Scientist: The target is a bAvd-like domain-containing protein from the Parcubacteria group, possibly a single domain of it: MQKIKSVYIFWYSIYHLVPKTHRYTLALKIDTLFIELIEMSASASFVQKHDKIPYLRTAIRKLDTLKILLMVLWETRSIDTKKYELLSTPLDEIGKMLGGWLGQTEKASEISSRSRE

The starting nanobody, numbered sequentially along its chain, is: QVQLQESGGGLVQAGGSLRLSCAASGHTSDIYAMGWFRQAPGKEREFVGAIRWSSGSTSYADSVKDRFTISRDNAKNTVYLEMNNLKPEDTAVYYCAAGVLDSSLVTSEAYYPYWGQGTQVTVSS

Backbone model:
């Protein structure tokens, strides 16, 4: 949660630097995905075990889309390489954290299910 | 948001010393590092030094190493730049900046989302 918030604060600080040709299209979608990523991760924290799974899966999908759209923003020269690195590195770390969280949650749910046969 | 305000700039003779302050306010818990940059007339803004908020570790540009020291007052959310043995080439507007990411790229302007308005330092020969 804290790591996702910090990356969003950085994105927010540079959002206005994106050229107008992308600001209200590609950058708006990126901003929406950031907010949705925060929302899904927070929701996963507030629910119990098995109920976390759909939130975690949605968060991972939105993160993957976010990473691709940021790459497009960089490849169209709408943000420079340093800003792209500052965004992409922590997002990769967040992806590893969400993936690990999902895997542990799924394993716990499967073991509980099987033991009640 | 984080707001930054520099102070302590002024006119000083070569060989002299000056201490700049940068007070941070607002959402200061978001800060991971504070940096100092400077821009001389007709030149691009350049890195001077940085301090990591929690560890207190510092880094400096080669041109100011051993002459400038960055320190922090945790209680006041304030960072200081102590400048000693000042030279005419140190004349510049000095900017304080704050970064929110745990990153090794603290020497890059791109790292810092928050900036002060700057304070003028003039070193006379």
């Amino acid at each position: 949660m804290q790591k996702i918030k910090s990356v969003y604060i950085f994105w927010y600080s540079i959002y206005h630097l994106v050229p107008k040709t992308h600001r209200y299209t590609l950058a708006l979608k990126i901003d929406t995905l950031f907010i949705e990523l925060i929302e899904m991760s927070a929701s996963a924290s507030f629910v119990q075990k098995h109920d976390k799974i759909p939130y975690l899966r949605t968060a991972i999908r939105k993160l993957d889309t976010l990473k691709i759209l940021l790459m497009v923003l960089w490849e169209t020269r709408s943000i420079d390489t340093k800003k792209y690195e500052l965004l992409s590195t922590p997002l990769d770390e967040i992806g590893k954290m969400l993936g690990g969280w999902l895997g542990q949650t799924e394993k716990a749910s499967e073991i509980s299910s099987r033991s009640r046969e | 948001q984080v707001q930054l305000q520099e102070s302590g700039g002024g006119l000083v003779q070569a060989g002299g010393s000056l201490r700049l302050s940068c007070a941070a306010s607002g959402h200061t818990s978001d800060i991971y590092a504070m940096g100092w940059f400077r821009q001389a007339p007709g030149k691009e803004r350049e890195f001077v030094g940085a301090i990591r908020w929690s560890s207190g570790s510092t880094s400096y540009a080669d041109s100011v190493k051993d002459r400038f020291t960055i320190s922090r007052d945790n209680a006041k959310n304030t960072v200081y730049l102590e400048m000693n043995n000042l030279k005419p080439e140190d004349t510049a507007v000095y900017y304080c900046a704050a970064g929110v990411l745990d990153s090794s790229l603290v020497t890059s302007e791109a790292y810092y989302p928050y900036w002060g308005q700057g304070t003028q330092v003039t070193v006379s020969s």

Colleague: Every structure here, and every gain, loss or lack of change, is a computational estimate rather than a measurement.

Scientist: The first round makes two swaps in the binder's CDR3, V100→L and L101→H. What happens?

Colleague: The pair is predicted to weaken binding sharply. V100 originally rests against the target's I9 and F10, and L101 against S6, V7, F10 and L86. The variant has no reliable pose. Polar histidine may suit that largely hydrophobic patch poorly, but the swaps can't be judged separately. The starting design remains the template, our best so far.

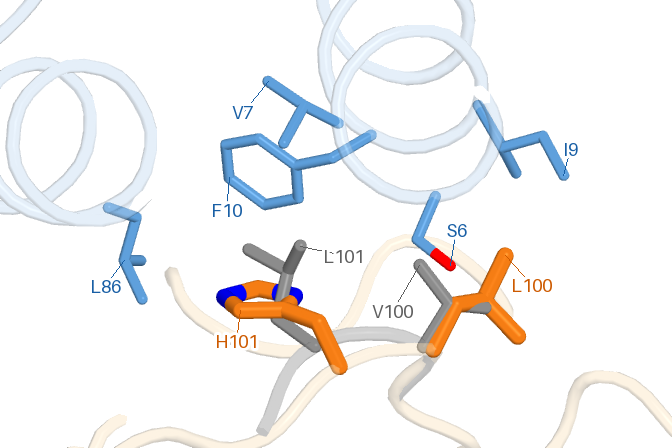
V100→L and L101→H laid onto the earlier pose near S6, V7, I9, F10 and L86, with old side chains gray, new ones orange and target residues blue. The close-ups each come from a single predicted structure, whose polar contacts are dashed; the discussion ignores those that don't recur across predictions.

Scientist: What about P113→D with Y114→D, further along CDR3?

Colleague: That is computed to be highly unfavorable, so neither is kept. In the template, P113 lies against the target's S13 and Y114 against I9. The variant can't be placed confidently. Two carboxylates may be costly to bury against an uncharged stretch of helix.

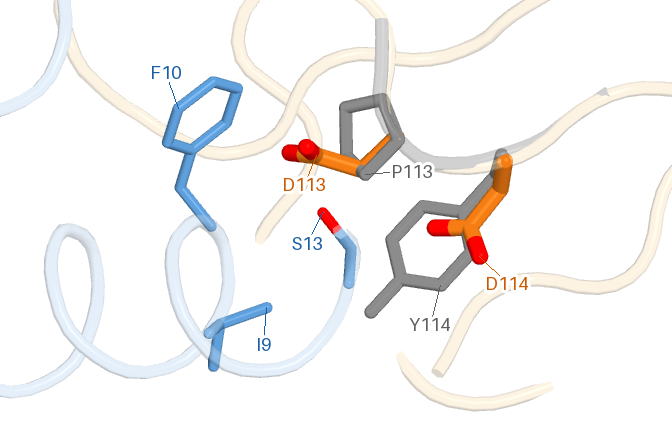
P113→D and Y114→D laid onto the earlier pose beside target I9, F10 and S13.

Scientist: And P113→V alone?

Colleague: It is predicted to bind much better, and becomes the template. Valine retains the contact with the target's S13 and adds F10. Its branched, nonpolar side chain plausibly fits against the aromatic ring, and removing proline may also free the loop's backbone.

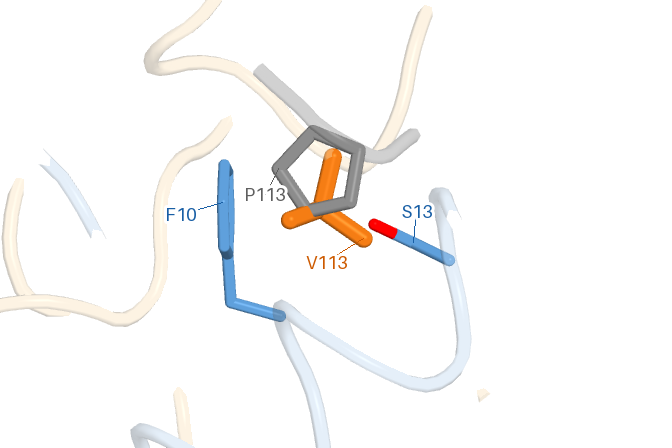
P113→V with target F10 and S13.

Scientist: How do L101→P and Y114→F fare together?

Colleague: They are predicted to destabilize the complex severely, and both are dropped. L101 sits against the target's S6, V7, F10 and L86, while Y114 now only grazes I9. No dependable pose emerges afterward. I suspect proline, which is shorter and constrains the backbone, though the pairing leaves that unproven.

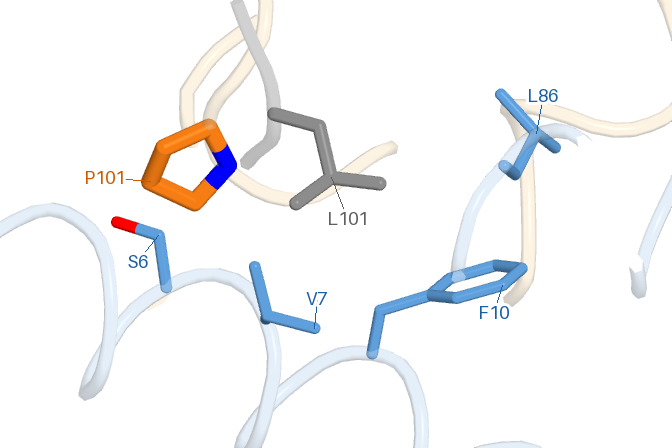
L101→P with target S6, V7, F10 and L86.

Scientist: Suppose the only swap is L101→V.

Colleague: We get what is expected to be a far weaker binder, so leucine stays. Valine is hydrophobic too, yet yields no convincing pose. It is one carbon shorter and branches nearer the backbone, so it may be unable to span the target's V7 and F10 on one helix and L86 on another.

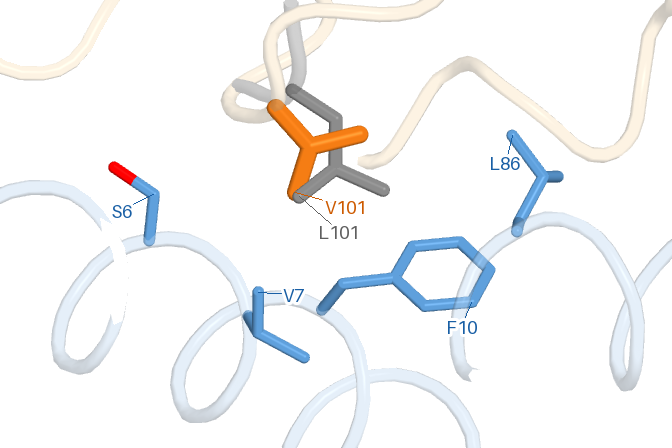
L101→V among target S6, V7, F10 and L86.

Scientist: What does A110→W do in CDR3?

Colleague: Binding is predicted to weaken greatly, and the template stands. Alanine just brushes the target's F10, K82, K83 and L86. With tryptophan the binder's placement is uncertain, perhaps because the gap beside those residues can't hold a bulky double ring.

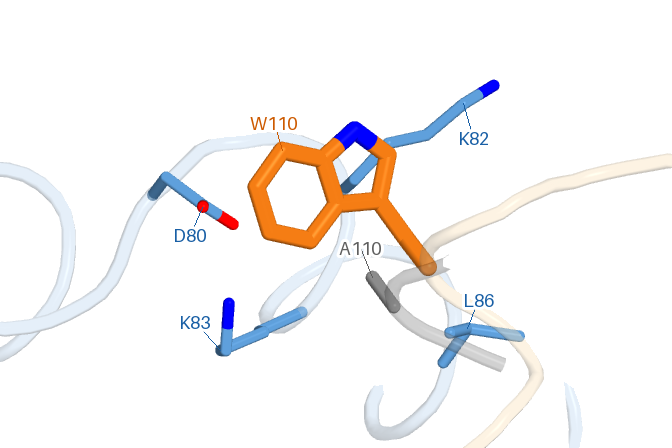
A110→W near target D80, K82, K83 and L86.

Scientist: And S108→Y, two positions earlier?

Colleague: This swap is computed to be favorable and joins the template. Serine scarcely reaches the target's K82. Tyrosine hydrogen-bonds to D80 and K83 and lies against K82, K83 and L86. Its ring offers a surface for the lysines' carbon chains, while its hydroxyl suits polar partners. The binder's V100 also picks up the target's S6, and L105 picks up E85.

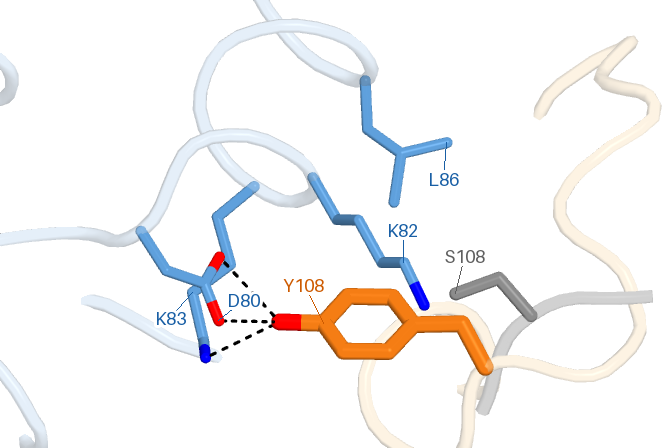
S108→Y with target D80, K82, K83 and L86.

Scientist: What comes of combining Y32→K in CDR1 with A110→D?

Colleague: The combination is predicted to strengthen binding, and both swaps carry forward. Position 32 has no consistent target contact before or after. A110 only skims the target's F10, I14 and K83, whereas aspartate settles against K83 and forms a salt bridge with it. That charge pairing is a plausible explanation, but neither swap is isolated here.

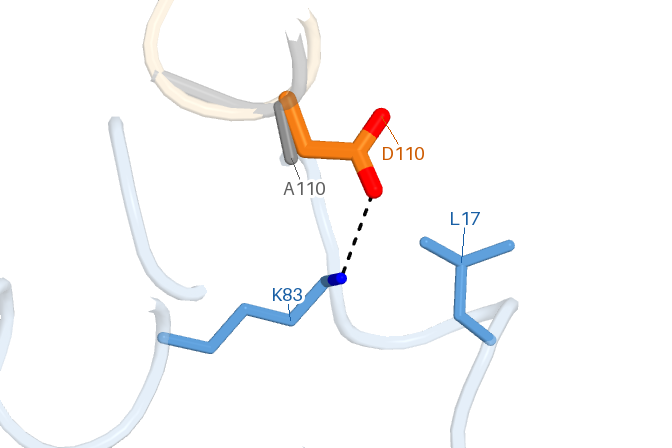
A110→D with target L17 and K83.

Scientist: What is the effect of Y108→F?

Colleague: It is predicted to bind worse, so tyrosine stays. Without the hydroxyl, the hydrogen bonds to the target's D80 and K83 vanish, and the ring keeps only K82, losing K83 and L86. The binder's D110 also ends up near the like-charged target D80. The hydroxyl seems to help hold the ring in place.

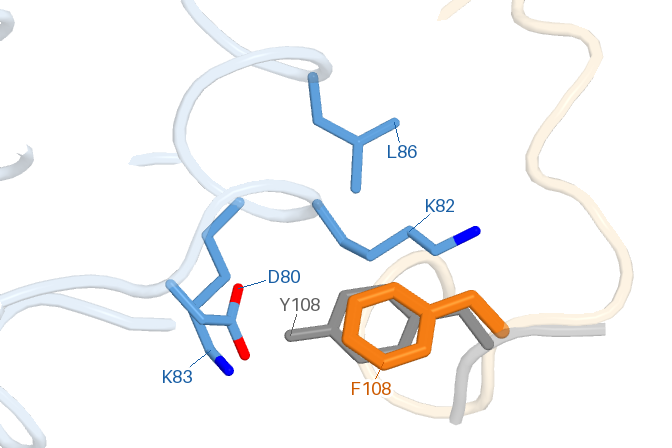
Y108→F beside target D80, K82, K83 and L86.

Scientist: How about D110→P?

Colleague: Predicted binding is essentially unchanged, and the template keeps aspartate. Proline still leans on the target's K83 but can't form the salt bridge. That bridge therefore looks dispensable, and a compact side chain resting on the lysine may be enough.

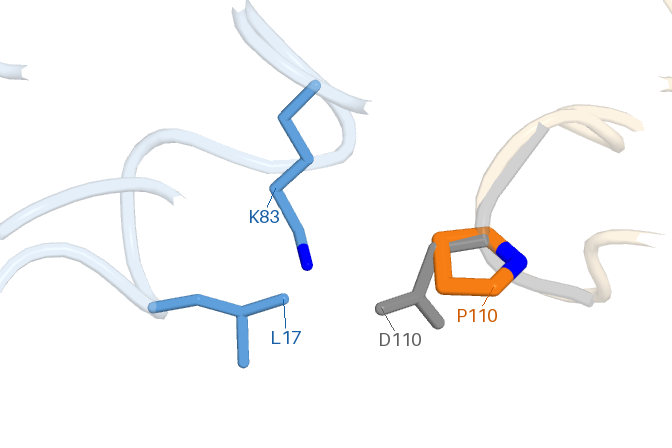
D110→P near target L17 and K83.

Scientist: What if V113→P restores the original residue?

Colleague: The reversal is computed to be strongly unfavorable and isn't adopted. Valine touches the target's F10 and S13, while proline now gives no trustworthy pose. This agrees with the earlier comparison at this position: the gains elsewhere in the template don't appear to make valine expendable.

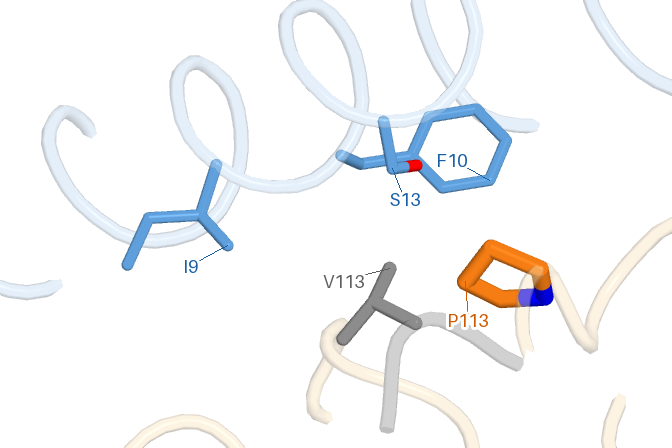
V113→P beside target I9, F10 and S13.

Scientist: Where does Y108→R lead?

Colleague: To what is expected to be a much weaker binder, so the template holds. Arginine forms a salt bridge with the target's D80 and still touches K82, but tyrosine's hydrogen bonds and its packing against K83 and L86 are gone. The positive charge also lands near K83, and the binder's D110 near D80. One attractive pair apparently can't offset those losses and repulsions.

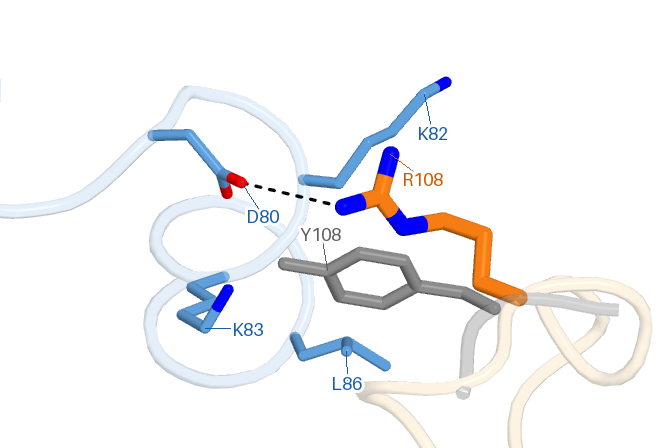
Y108→R with target D80, K82, K83 and L86.

Scientist: And D110→F?

Colleague: Phenylalanine is predicted to destabilize the complex greatly, and aspartate stays. D110 pairs with the target's K83, whereas this variant has no well-defined pose. Since proline also gives up the salt bridge at no apparent cost, bulk is the likelier problem, as with tryptophan.

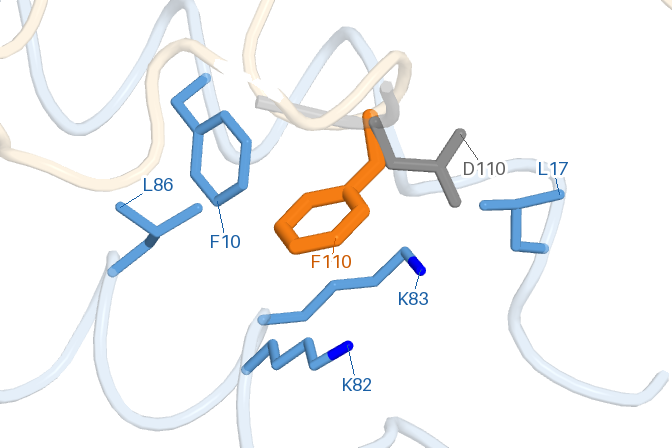
D110→F near target F10, L17, K82, K83 and L86.

Scientist: What happens with L105→A in CDR3?

Colleague: That is predicted to weaken binding, so it isn't kept. Leucine covers the target's K82, E85 and L86, while alanine makes only glancing contact with K82 and L86. Even charged residues have nonpolar stems, and a methyl group is probably too short to cover them.

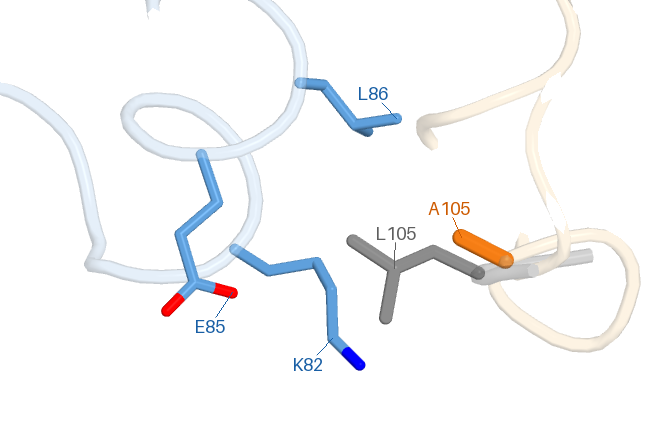
L105→A with target K82, E85 and L86.

Scientist: How does V113→I compare?

Colleague: Isoleucine is computed to be unfavorable, leaving valine in the template. It touches the same target residues, F10 and S13, but other contacts shift. The binder's V100 loses S6, L105 loses K82, and Y108 loses its hydrogen bond to D80. The binder's D110 gains contact with K82 but approaches the negative D80. The extra carbon may nudge the whole loop out of position.

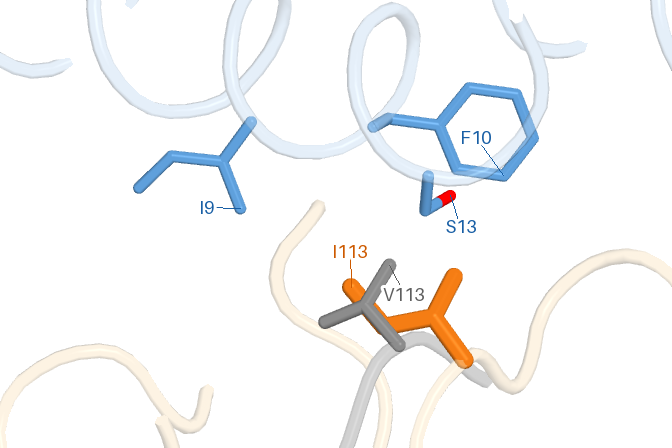
V113→I beside target I9, F10 and S13.

Scientist: What about L101→Y?

Colleague: It is predicted to bind far worse, and leucine remains. Leucine nestles among the target's S6, V7, F10 and L86, but tyrosine produces no credible pose. Its long, rigid ring may not fit there. With valine also doing poorly, the site seems to select for shape as well as hydrophobicity.

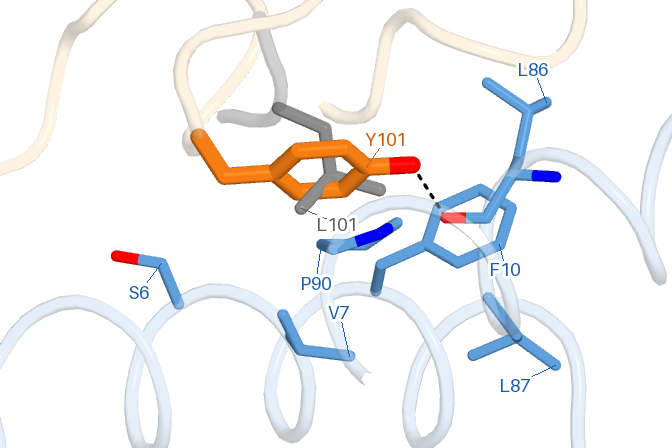
L101→Y near target S6, V7, F10, L86, L87 and P90.

Scientist: And D30→E in CDR1 together with L101→D?

Colleague: Binding is predicted to weaken drastically, so neither enters the template. D30 hydrogen-bonds to the target's Q2 and forms a salt bridge with K5, while L101 occupies its mostly nonpolar site. The variant's pose is unresolved. Glutamate preserves the charge at 30, so burying aspartate at 101 is the likelier cause, though this round can't separate them.

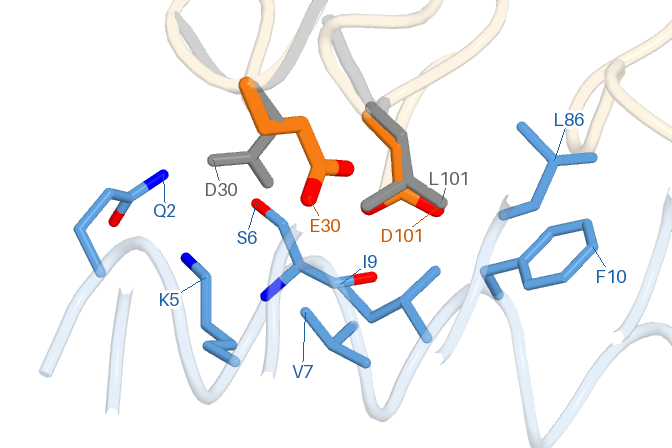
D30→E and L101→D laid onto the earlier pose near target Q2, K5, S6, V7, I9, F10 and L86.

Scientist: Which design is best overall?

Colleague: The template carrying Y32→K, S108→Y, A110→D and P113→V. It is expected to be a much stronger binder than the starting design, although its modelled interface is only moderately confident.

Its sequence is: QVQLQESGGGLVQAGGSLRLSCAASGHTSDIKAMGWFRQAPGKEREFVGAIRWSSGSTSYADSVKDRFTISRDNAKNTVYLEMNNLKPEDTAVYYCAAGVLDSSLVTYEDYYVYWGQGTQVTVSS

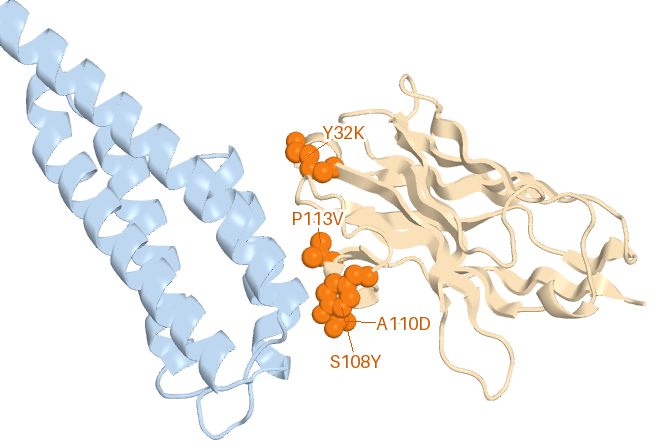
The whole final complex, with the target pale blue, the binder pale orange and side chains that differ from the start as orange spheres.

Scientist: So what does this target want from a binder?

Colleague: The predictions favor closely fitted nonpolar side chains from CDR3 over the helical surface around the target's F10 and L86. Leucine at binder position 101 bridges those two residues, and valine at 113 meets F10 and S13 better than proline or isoleucine does. Leucine at 105 covers K82, E85 and L86 better than alanine.

At the charged edge, they favor tyrosine at binder position 108, combining ring packing with hydrogen bonds to the target's D80 and K83. Position 110 takes a compact residue against K83, with aspartate and proline about equal. The binder's D30 pairs with Q2 and K5, V100 touches S6 and I9, and Y111 rests on L86, though no round isolates their contributions.

The predictions argue against replacing the binder's L101, putting large aromatics at 110, shortening 105, or trading the tyrosine at 108 for phenylalanine or arginine. Acidic residues facing the target's hydrophobic patch also look risky, although that evidence comes only from paired swaps.